Mutating a minibinder against a Micromonospora VOC domain-containing protein

Target sequence: MALMTIKRTMPDLATEDIATATAFYVEVLGFEVVMDMGWIVTLSDRTNPKAQLSLMTHDATAPVIPDVSVEVDDVDAAHQAARNAGAEIVHPLTDEPWGVRRFFMRDPNGKVINVLTHKS

Starting binder: DLSDFWSEEEIQAMRTAFDNFKKAEKDLKKSGSPKAREDYFIARGRMNSYMVIGAAPVLREIKEEQ

Computed backbone of the complex, before any changes:
């Protein structure tokens, strides 16, 4: 296992209808809408802002919307570990024009994992 | 208290990302030029990158300050 820190994780739910998905989580579980950008909405709890869920319609340069986003402090080490484990790389390790270095891999359950670091 | 989860440096980077997004939106409304569209694409991507790591409560607070 590479020596790196997992800084943050976020479940991402792909949806074709953000309004309907938002209403479902608000009505059934009592989520609040924290931020709505149109293509991504973040839901959270009024009293626990660490409990978050993202709903997404689009991810700009990627072939798929990820199921989970994982921020790490050393994305190159993470990428090498994924390669060493034989994981499928579904979006290559890329310096995105918005200052993120990321890749997508597929886990053994077929879920797409966005592994990223923010560049300063 | 959001400071328990985010460094001051990270919060300032989010503030810059938000400000850049607002400027890019304004520029896109003024002009549909290739540069305005590219600037918006980049600014949108930066905002998305923060949204997917849990920064939405910070970004909401930043939005409310303005």
């Amino acid at each position: 296992m590479a020596l790196m820190t997992i800084k943050r994780t976020m479940p991402d739910l792909a949806t074709e209808d953000i309004a309907t998905a938002t209403a479902f989580y608000v009505e059934v579980l009592g989520f609040e809408v924290v931020m709505d950008m149109g293509w991504i909405v973040t839901l959270s709890d009024r009293t626990n802002p660490k409990a978050q869920l993202s709903l997404m319609t689009h991810d700009a340069t990627a072939p798929v919307i990820p199921d989970v986003s994982v921020e790490v402090d050393d994305v190159d080490a993470a990428h090498q570990a994924a390669r060493n484990a034989g994981a499928e790389i579904v979006h290559p390790l890329t310096d995105e024009p918005w200052g993120v270095r990321r890749f997508f891999m597929r886990d053994p359950n077929g879920k797409v994992i966005n592994v990223l670091t923010h560049k300063s | 208290d959001l400071s328990d989860f985010w460094s001051e440096e990270e919060i300032q980077a989010m503030r810059t990302a938000f400000d850049n997004f607002k400027k890019a939106e304004k520029d896109l409304k003024k002009s549909g030029s290739p540069k305005a569209r590219e600037d918006y694409f980049i600014a949108r991507g930066r905002m998305n990158s923060y949204m997917v790591i849990g920064a939405a409560p910070v970004l909401r607070e930043i939005k409310e300050e303005q």

Every structure and every change in binding described here is a computed prediction, not a measurement.

1. In your opinion, does p.Phe41Glu/p.Arg44Gln/p.Ala56Arg push the binder's predicted affinity up or down? Result: Far down. The mutant cannot be placed reliably on the target. In the starting design, which remains the incumbent, the binder's Phe41 and Arg44 lie against target Trp98 and Trp39, and its Ala56 sits against target Val34, Met35 and Thr42. A long, charged arginine may not fit that last, largely nonpolar spot.

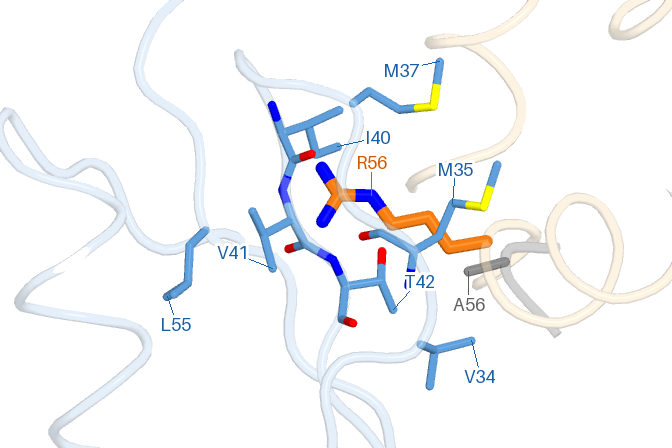
p.Ala56Arg laid onto the starting pose near target Val34, Met35 and Thr42, with the old side chain gray, the new orange and target residues blue. Each close-up shows one of several predicted models, with close polar atoms joined by dashes; a bond that most other predictions lack is treated as absent in the text.

2. If the incumbent acquires p.Gly45Ala/p.Asn48Gln/p.Ala56Gly, which way does predicted binding move? Result: Upward, and this mutant becomes the incumbent. In the binder's second helix, Ala45 rests on target Trp98, which glycine only grazed. The longer Gln48 keeps the hydrogen bond to target Trp39, adds one to Asp59 and reaches Met56. Binder Gly56 largely lets go of the target. The added reach plausibly helps, though the mutations share the credit.

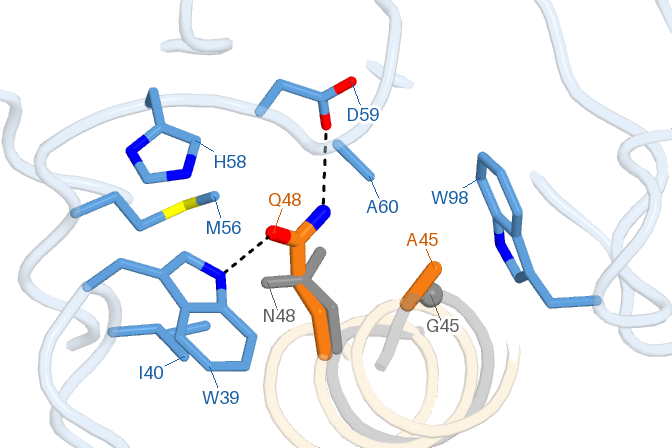
p.Asn48Gln and p.Gly45Ala with target Trp39, Met56, Asp59 and Trp98.

3. Predicted gain, loss or no change from p.Glu10Trp/p.Phe18Trp/p.Phe41Gly? Result: Loss. In the binder's first helix, Trp10 finds target His118 but gives up glutamate's salt bridges to Lys7 and Arg8. Binder Trp18 gains contact with target Met35 and Met37, while Gly41 abandons target Ala60, Thr61 and Trp98. The new aromatic contacts apparently do not repay what is lost.

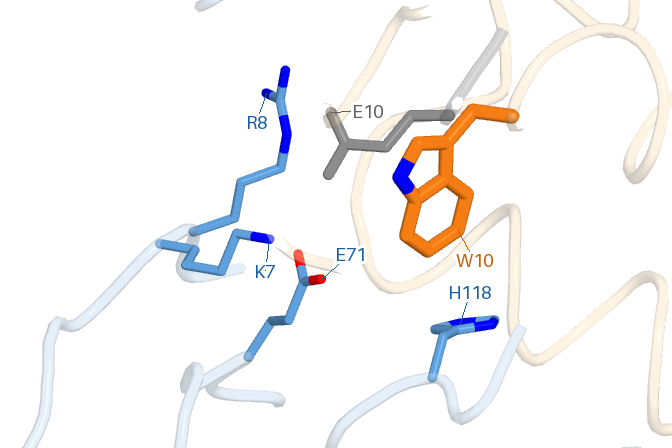
p.Glu10Trp with target Lys7, Arg8, Glu71 and His118.

4. Would dropping p.Ile53Tyr/p.Pro57Ala/p.Arg60His from the panel mean missing a better binder? Result: No, predicted binding falls steeply, and no dependable complex emerges. The incumbent's Ile53 nestles against target Glu71, Leu116 and His118, its Pro57 meets target Val34, Pro49 and Gln52, and its Arg60 pairs with target Glu32. Tyrosine may crowd the first site, and histidine, short and mostly uncharged, is a poor substitute in a salt bridge.

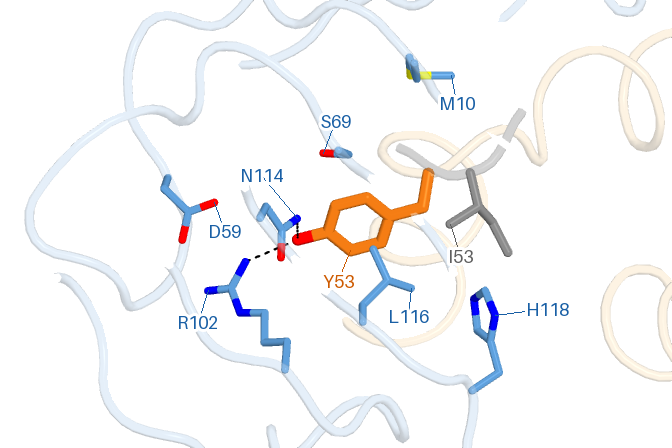
p.Ile53Tyr with target Asn114, Leu116 and His118.

5. Is p.Phe5Leu neutral as far as predicted binding goes? Result: No, it is beneficial, and it is carried forward. In the binder's opening loop, leucine keeps the backbone hydrogen bond to target Arg8 and the contact with Lys50, and adds Pro49. A branched aliphatic side chain seems to fit beside that proline better than a flat ring does.

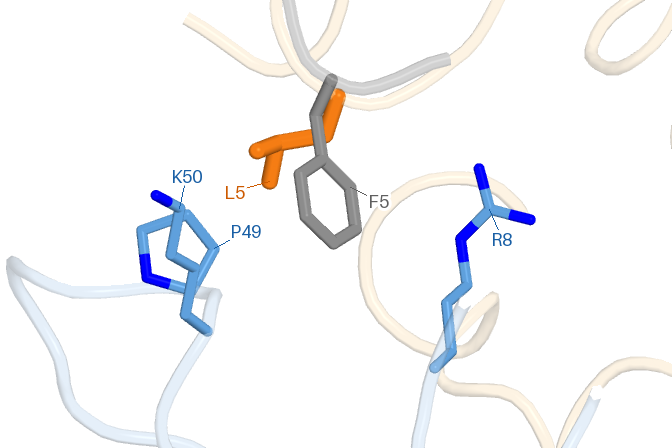
p.Phe5Leu with target Arg8, Pro49 and Lys50.

6. Is p.Ala45Trp/p.Met51Gln/p.Lys63Asn predicted to give a stronger binder, a weaker binder or no change? Result: A much weaker binder. Binder Met51 lay among target Met35, Met37, Ile40 and Val41; glutamine bonds to Thr42 but loses Met37 and Val41. Putting an amide in this greasy patch is probably costly. Binder Trp45 adds target Ala60 to its Trp98 contact, and position 63 stays off the interface.

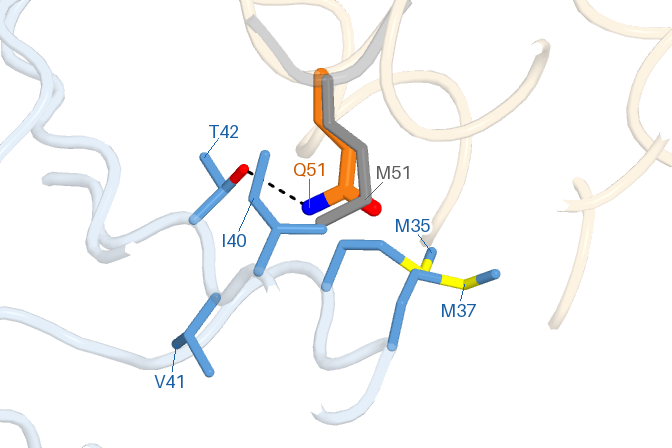
p.Met51Gln with target Met35, Met37, Ile40, Val41 and Thr42.

7. What is your view: does p.Trp6Phe/p.Val52Met/p.Ile53Thr raise or lower predicted affinity? Result: It raises it, making this the new incumbent. Binder Val52 touched target Ser69, whereas the long, flexible Met52 extends to target Met56 and Pro66. The smaller binder residues Phe6 and Thr53 keep their predecessors' target partners: Arg8 for the first, and Glu71, Leu116 and His118 for the second. Methionine's reach is an attractive explanation, but it is not tested alone.

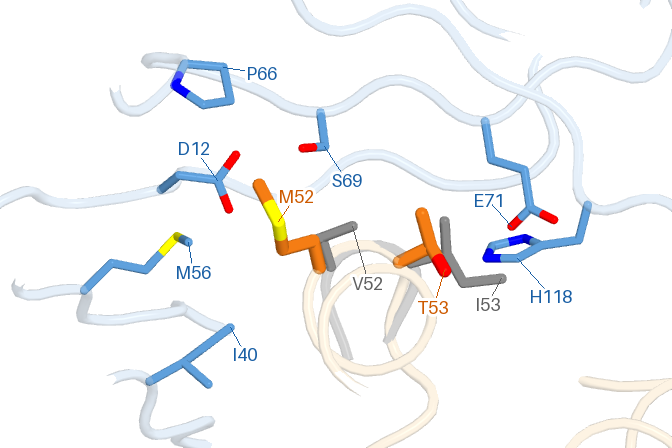
p.Val52Met and p.Ile53Thr with target Met56, Pro66, Ser69, Glu71 and His118.

8. Suppose the incumbent takes on p.Arg44Phe/p.Met47Phe/p.Gly56Ala. Where does predicted binding go? Result: Sharply downward, with no trustworthy placement on the target. The incumbent's Arg44 and Met47 lie along target Trp39 and Met37, where rigid rings may fit less well than flexible chains. Alanine at binder position 56 was tolerated in the starting design, so the phenylalanines are the likelier suspects.

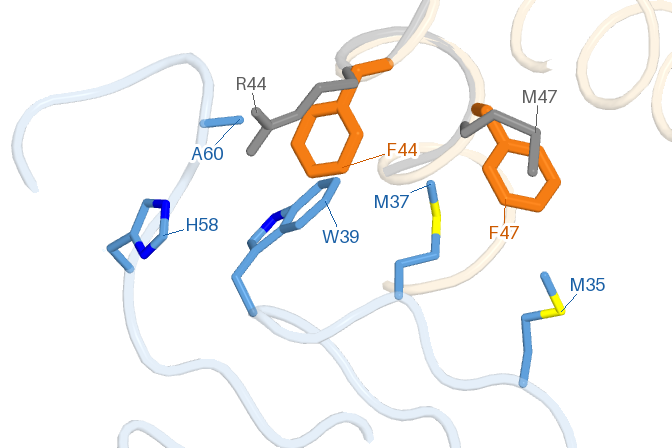
p.Arg44Phe and p.Met47Phe laid onto the incumbent's pose near target Met37 and Trp39.

9. Does p.Phe6Tyr/p.Met51Gln/p.Met52Thr bring a predicted gain, a loss or no change? Result: A large loss. Binder Tyr6 still lies against target Arg8, but Thr52 only skims the surface, losing methionine's hold on target Met56 and Pro66. Binder Gln51 hydrogen-bonds to target Thr42 and the Met35 backbone. Both mutants carrying it fare badly, suggesting that such bonds cannot replace nonpolar burial here.

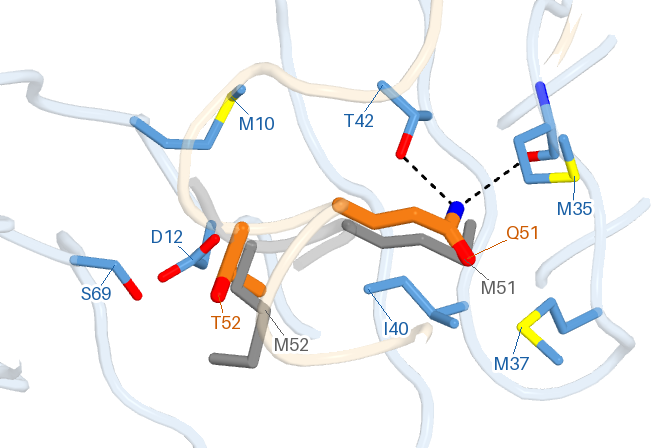
p.Met51Gln and p.Met52Thr with target Met35, Ile40, Thr42 and Ser69.

10. If I leave p.Phe18Trp/p.Met47Tyr/p.Arg60Tyr off the panel, do I miss a better binder? Result: No, it is predicted to bind far worse, and its position on the target is uncertain. Tyrosine at binder position 60 cannot supply the charge that paired with target Glu32. Another ring replaces binder Met47 beside target Met37, and Trp18 enlarges a residue that just brushed target Met35. Any of these could contribute.

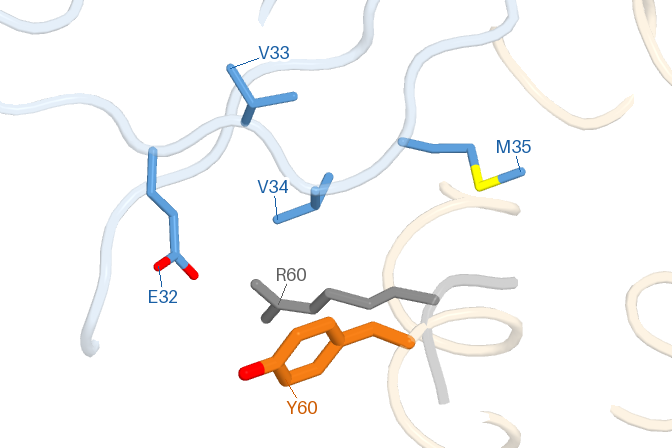
p.Arg60Tyr laid onto the incumbent's pose near target Glu32 and Val34.

11. Is p.Phe41Ile a neutral change for predicted binding? Result: Yes, roughly neutral, and the incumbent stays. Binder Phe41 leaned on target Trp98, while isoleucine makes no lasting contact; elsewhere, binder Met51 gains a backbone hydrogen bond to target Thr42. The ring seems dispensable here, which cautions against blaming position 41 alone for earlier losses.

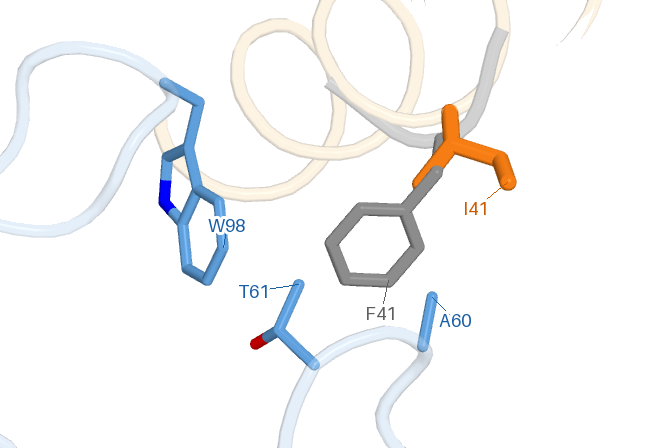
p.Phe41Ile with target Ala60, Thr61 and Trp98.

12. Which bin does the prediction give p.Ser49Arg/p.Thr53Ile/p.Arg60Ala: stronger, weaker or unchanged? Result: Far weaker. Binder Arg49 trades serine's hydrogen bond to target His118 for bonds to the backbone of Trp98 and Gly99, while binder Arg46 loses its bonds to target Gly99 and Lys119. The arginines may be competing. Binder Ala60 also forfeits the salt bridge to target Glu32, whereas Ile53 keeps threonine's partners.

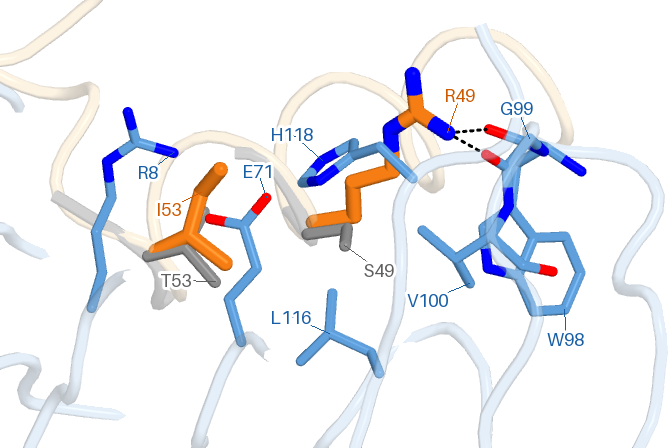
p.Ser49Arg and p.Thr53Ile with target Glu71, Trp98, Gly99, Leu116 and His118.

13. Would you expect p.Gln48Asn to push predicted affinity up or down? Result: Down. Binder Gln48 hydrogen-bonds to target Trp39, Asp59 and the Ala60 backbone, and touches Met56. Asparagine, a methylene shorter, merely rests against target Trp39 and Ile40. This lone reversion supports glutamine's part in the second mutant's gain, probably because its amide reaches farther.

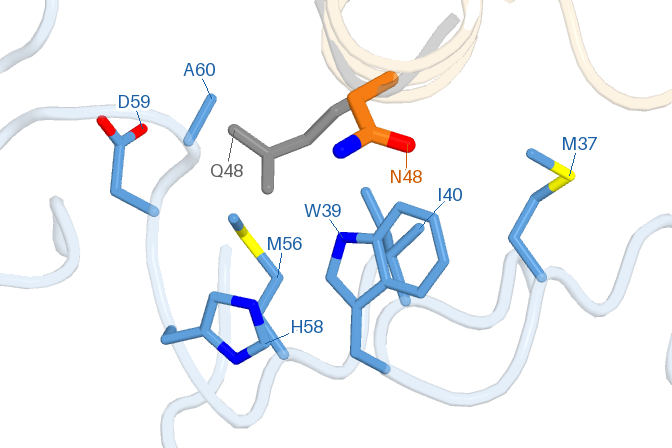
p.Gln48Asn with target Trp39, Ile40, Met56, Asp59 and Ala60.

14. Imagine adding p.Leu5Phe/p.Phe18Leu/p.Leu59Glu to the incumbent. How does predicted binding respond? Result: It drops a long way. Binder Phe5 loses target Pro49, undoing an earlier gain, and Leu18 remains marginal. In the binder's third helix, Glu59 still meets target Met35, but sets a charge against a nonpolar side chain, which probably adds to the cost.

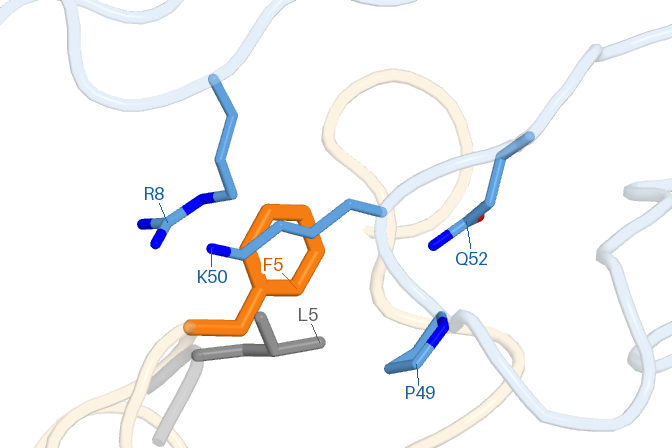
p.Leu5Phe with target Arg8, Pro49 and Lys50.

15. Gain, loss or no change in predicted binding from p.Leu5Lys? Result: Loss. Binder Lys5 keeps the backbone bond to target Arg8 and the contact with Lys50, but misses Pro49, as phenylalanine does. That contact may be leucine's advantage over both, and lysine also brings positive charge to an already positive neighborhood.

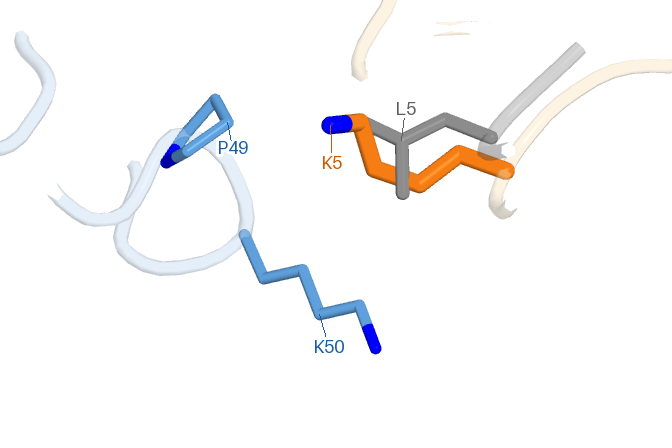
p.Leu5Lys with target Pro49 and Lys50.

16. Would skipping p.Asn20Asp/p.Met52Val/p.Arg60Gln cost us a better binder? Result: No, predicted binding declines. Binder Val52 retreats from target Met56 and Pro66 to Ser69. Binder Gln60 keeps contact with target Val34 but has no charge to offer Glu32, and position 20 has no stable target partner either way. Lost reach and the lost salt bridge are both plausible causes.

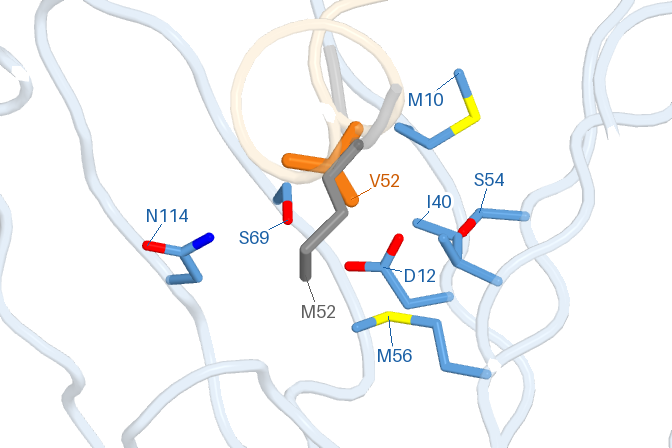
p.Met52Val with target Met56 and Ser69.

17. Does p.Phe18Tyr/p.Met52Tyr/p.Thr53Tyr leave predicted binding unaffected? Result: No, it is strongly detrimental. Binder Tyr52 keeps target Met56 and Pro66, adds Asp12 and Ser69, and hydrogen-bonds to Asp59. Binder Tyr53 retains threonine's partners, while Tyr18 is out of contact. These contacts hardly explain the fall, though binder Arg46 loses its bonds to target Gly99 and Lys119, perhaps because the adjacent rings disturb the helix's seating.

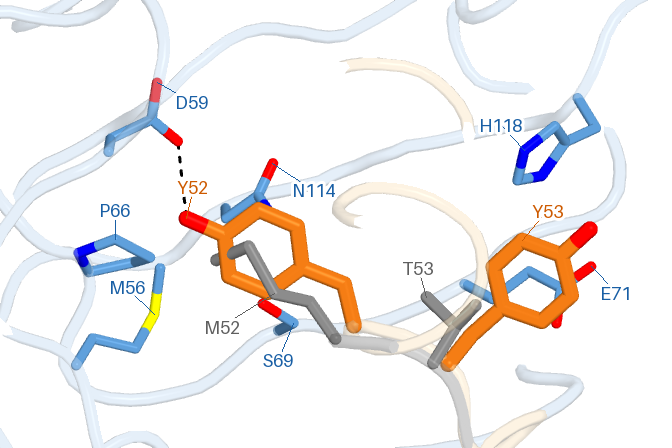
p.Met52Tyr and p.Thr53Tyr with target Met56, Asp59, Pro66, Glu71 and His118.

18. Sort p.Tyr50Phe by predicted binding: stronger, weaker or no change? Result: Essentially no change, so the incumbent keeps tyrosine. Either ring at binder position 50 lies against target His118, suggesting that the hydroxyl contributes little.

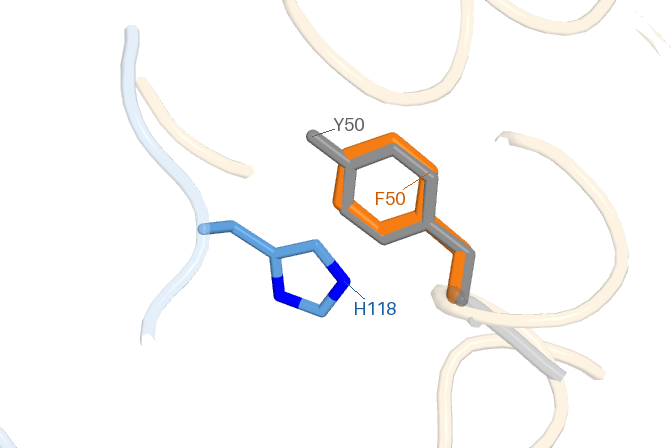
p.Tyr50Phe with target His118.

19. Up or down: what is your opinion of p.Phe18Tyr/p.Ala45Val/p.Leu59Ile and predicted affinity? Result: Down, by a wide margin. The binder shifts on the target. Its Val45 still touches target Trp98, but Ile59 loses target Met35, Tyr18 has no firm partner, and hydrogen bonds to target Gly99 and His118 disappear. Valine and isoleucine branch close to the backbone, which may make them awkward at these helical positions.

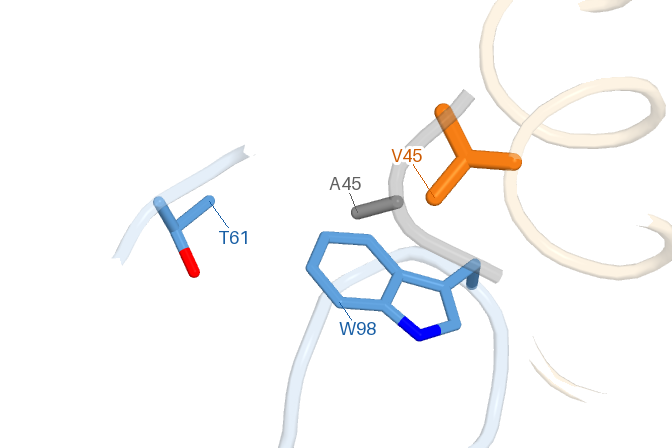
p.Ala45Val with target Thr61 and Trp98.

The best design overall is the seventh mutant, predicted to bind far better than the start. It carries p.Phe5Leu/p.Trp6Phe/p.Gly45Ala/p.Asn48Gln/p.Val52Met/p.Ile53Thr/p.Ala56Gly.

Final binder: DLSDLFSEEEIQAMRTAFDNFKKAEKDLKKSGSPKAREDYFIARARMQSYMMTGAGPVLREIKEEQ

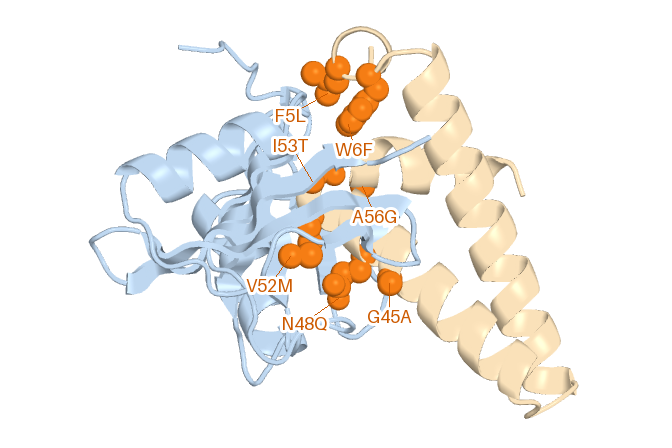
The final complex, with the target pale blue, the binder pale orange and side chains that differ from the start as orange spheres.

What does this target want? The predictions favor a binder whose second helix lays flexible, nonpolar side chains on the target: Met47 and Met51 at the patch around target Met37, and Met52 reaching target Met56 and Pro66. Along that helix, they favor a small Ala45 against target Trp98, Arg46 bonding to the neighboring target backbone, and modest Ser49 and Thr53 beside target His118. At the flanks, the favored design keeps Glu10 paired with target Lys7 and Arg8, Leu59 on target Met35, and Arg60 paired with target Glu32.

The clearest preferences, each tested alone, are binder Gln48, long enough to bond to target Trp39 and Asp59, and binder Leu5 against target Pro49. Binder position 41 tolerates isoleucine, and position 50 phenylalanine.

The predictions disfavor polar replacements for binder Met51 or Leu59, bulky rings at positions 44, 45, 47, 52 or 53, and removal of the flanking salt bridges. Those warnings come from combined mutations, so each is less certain individually.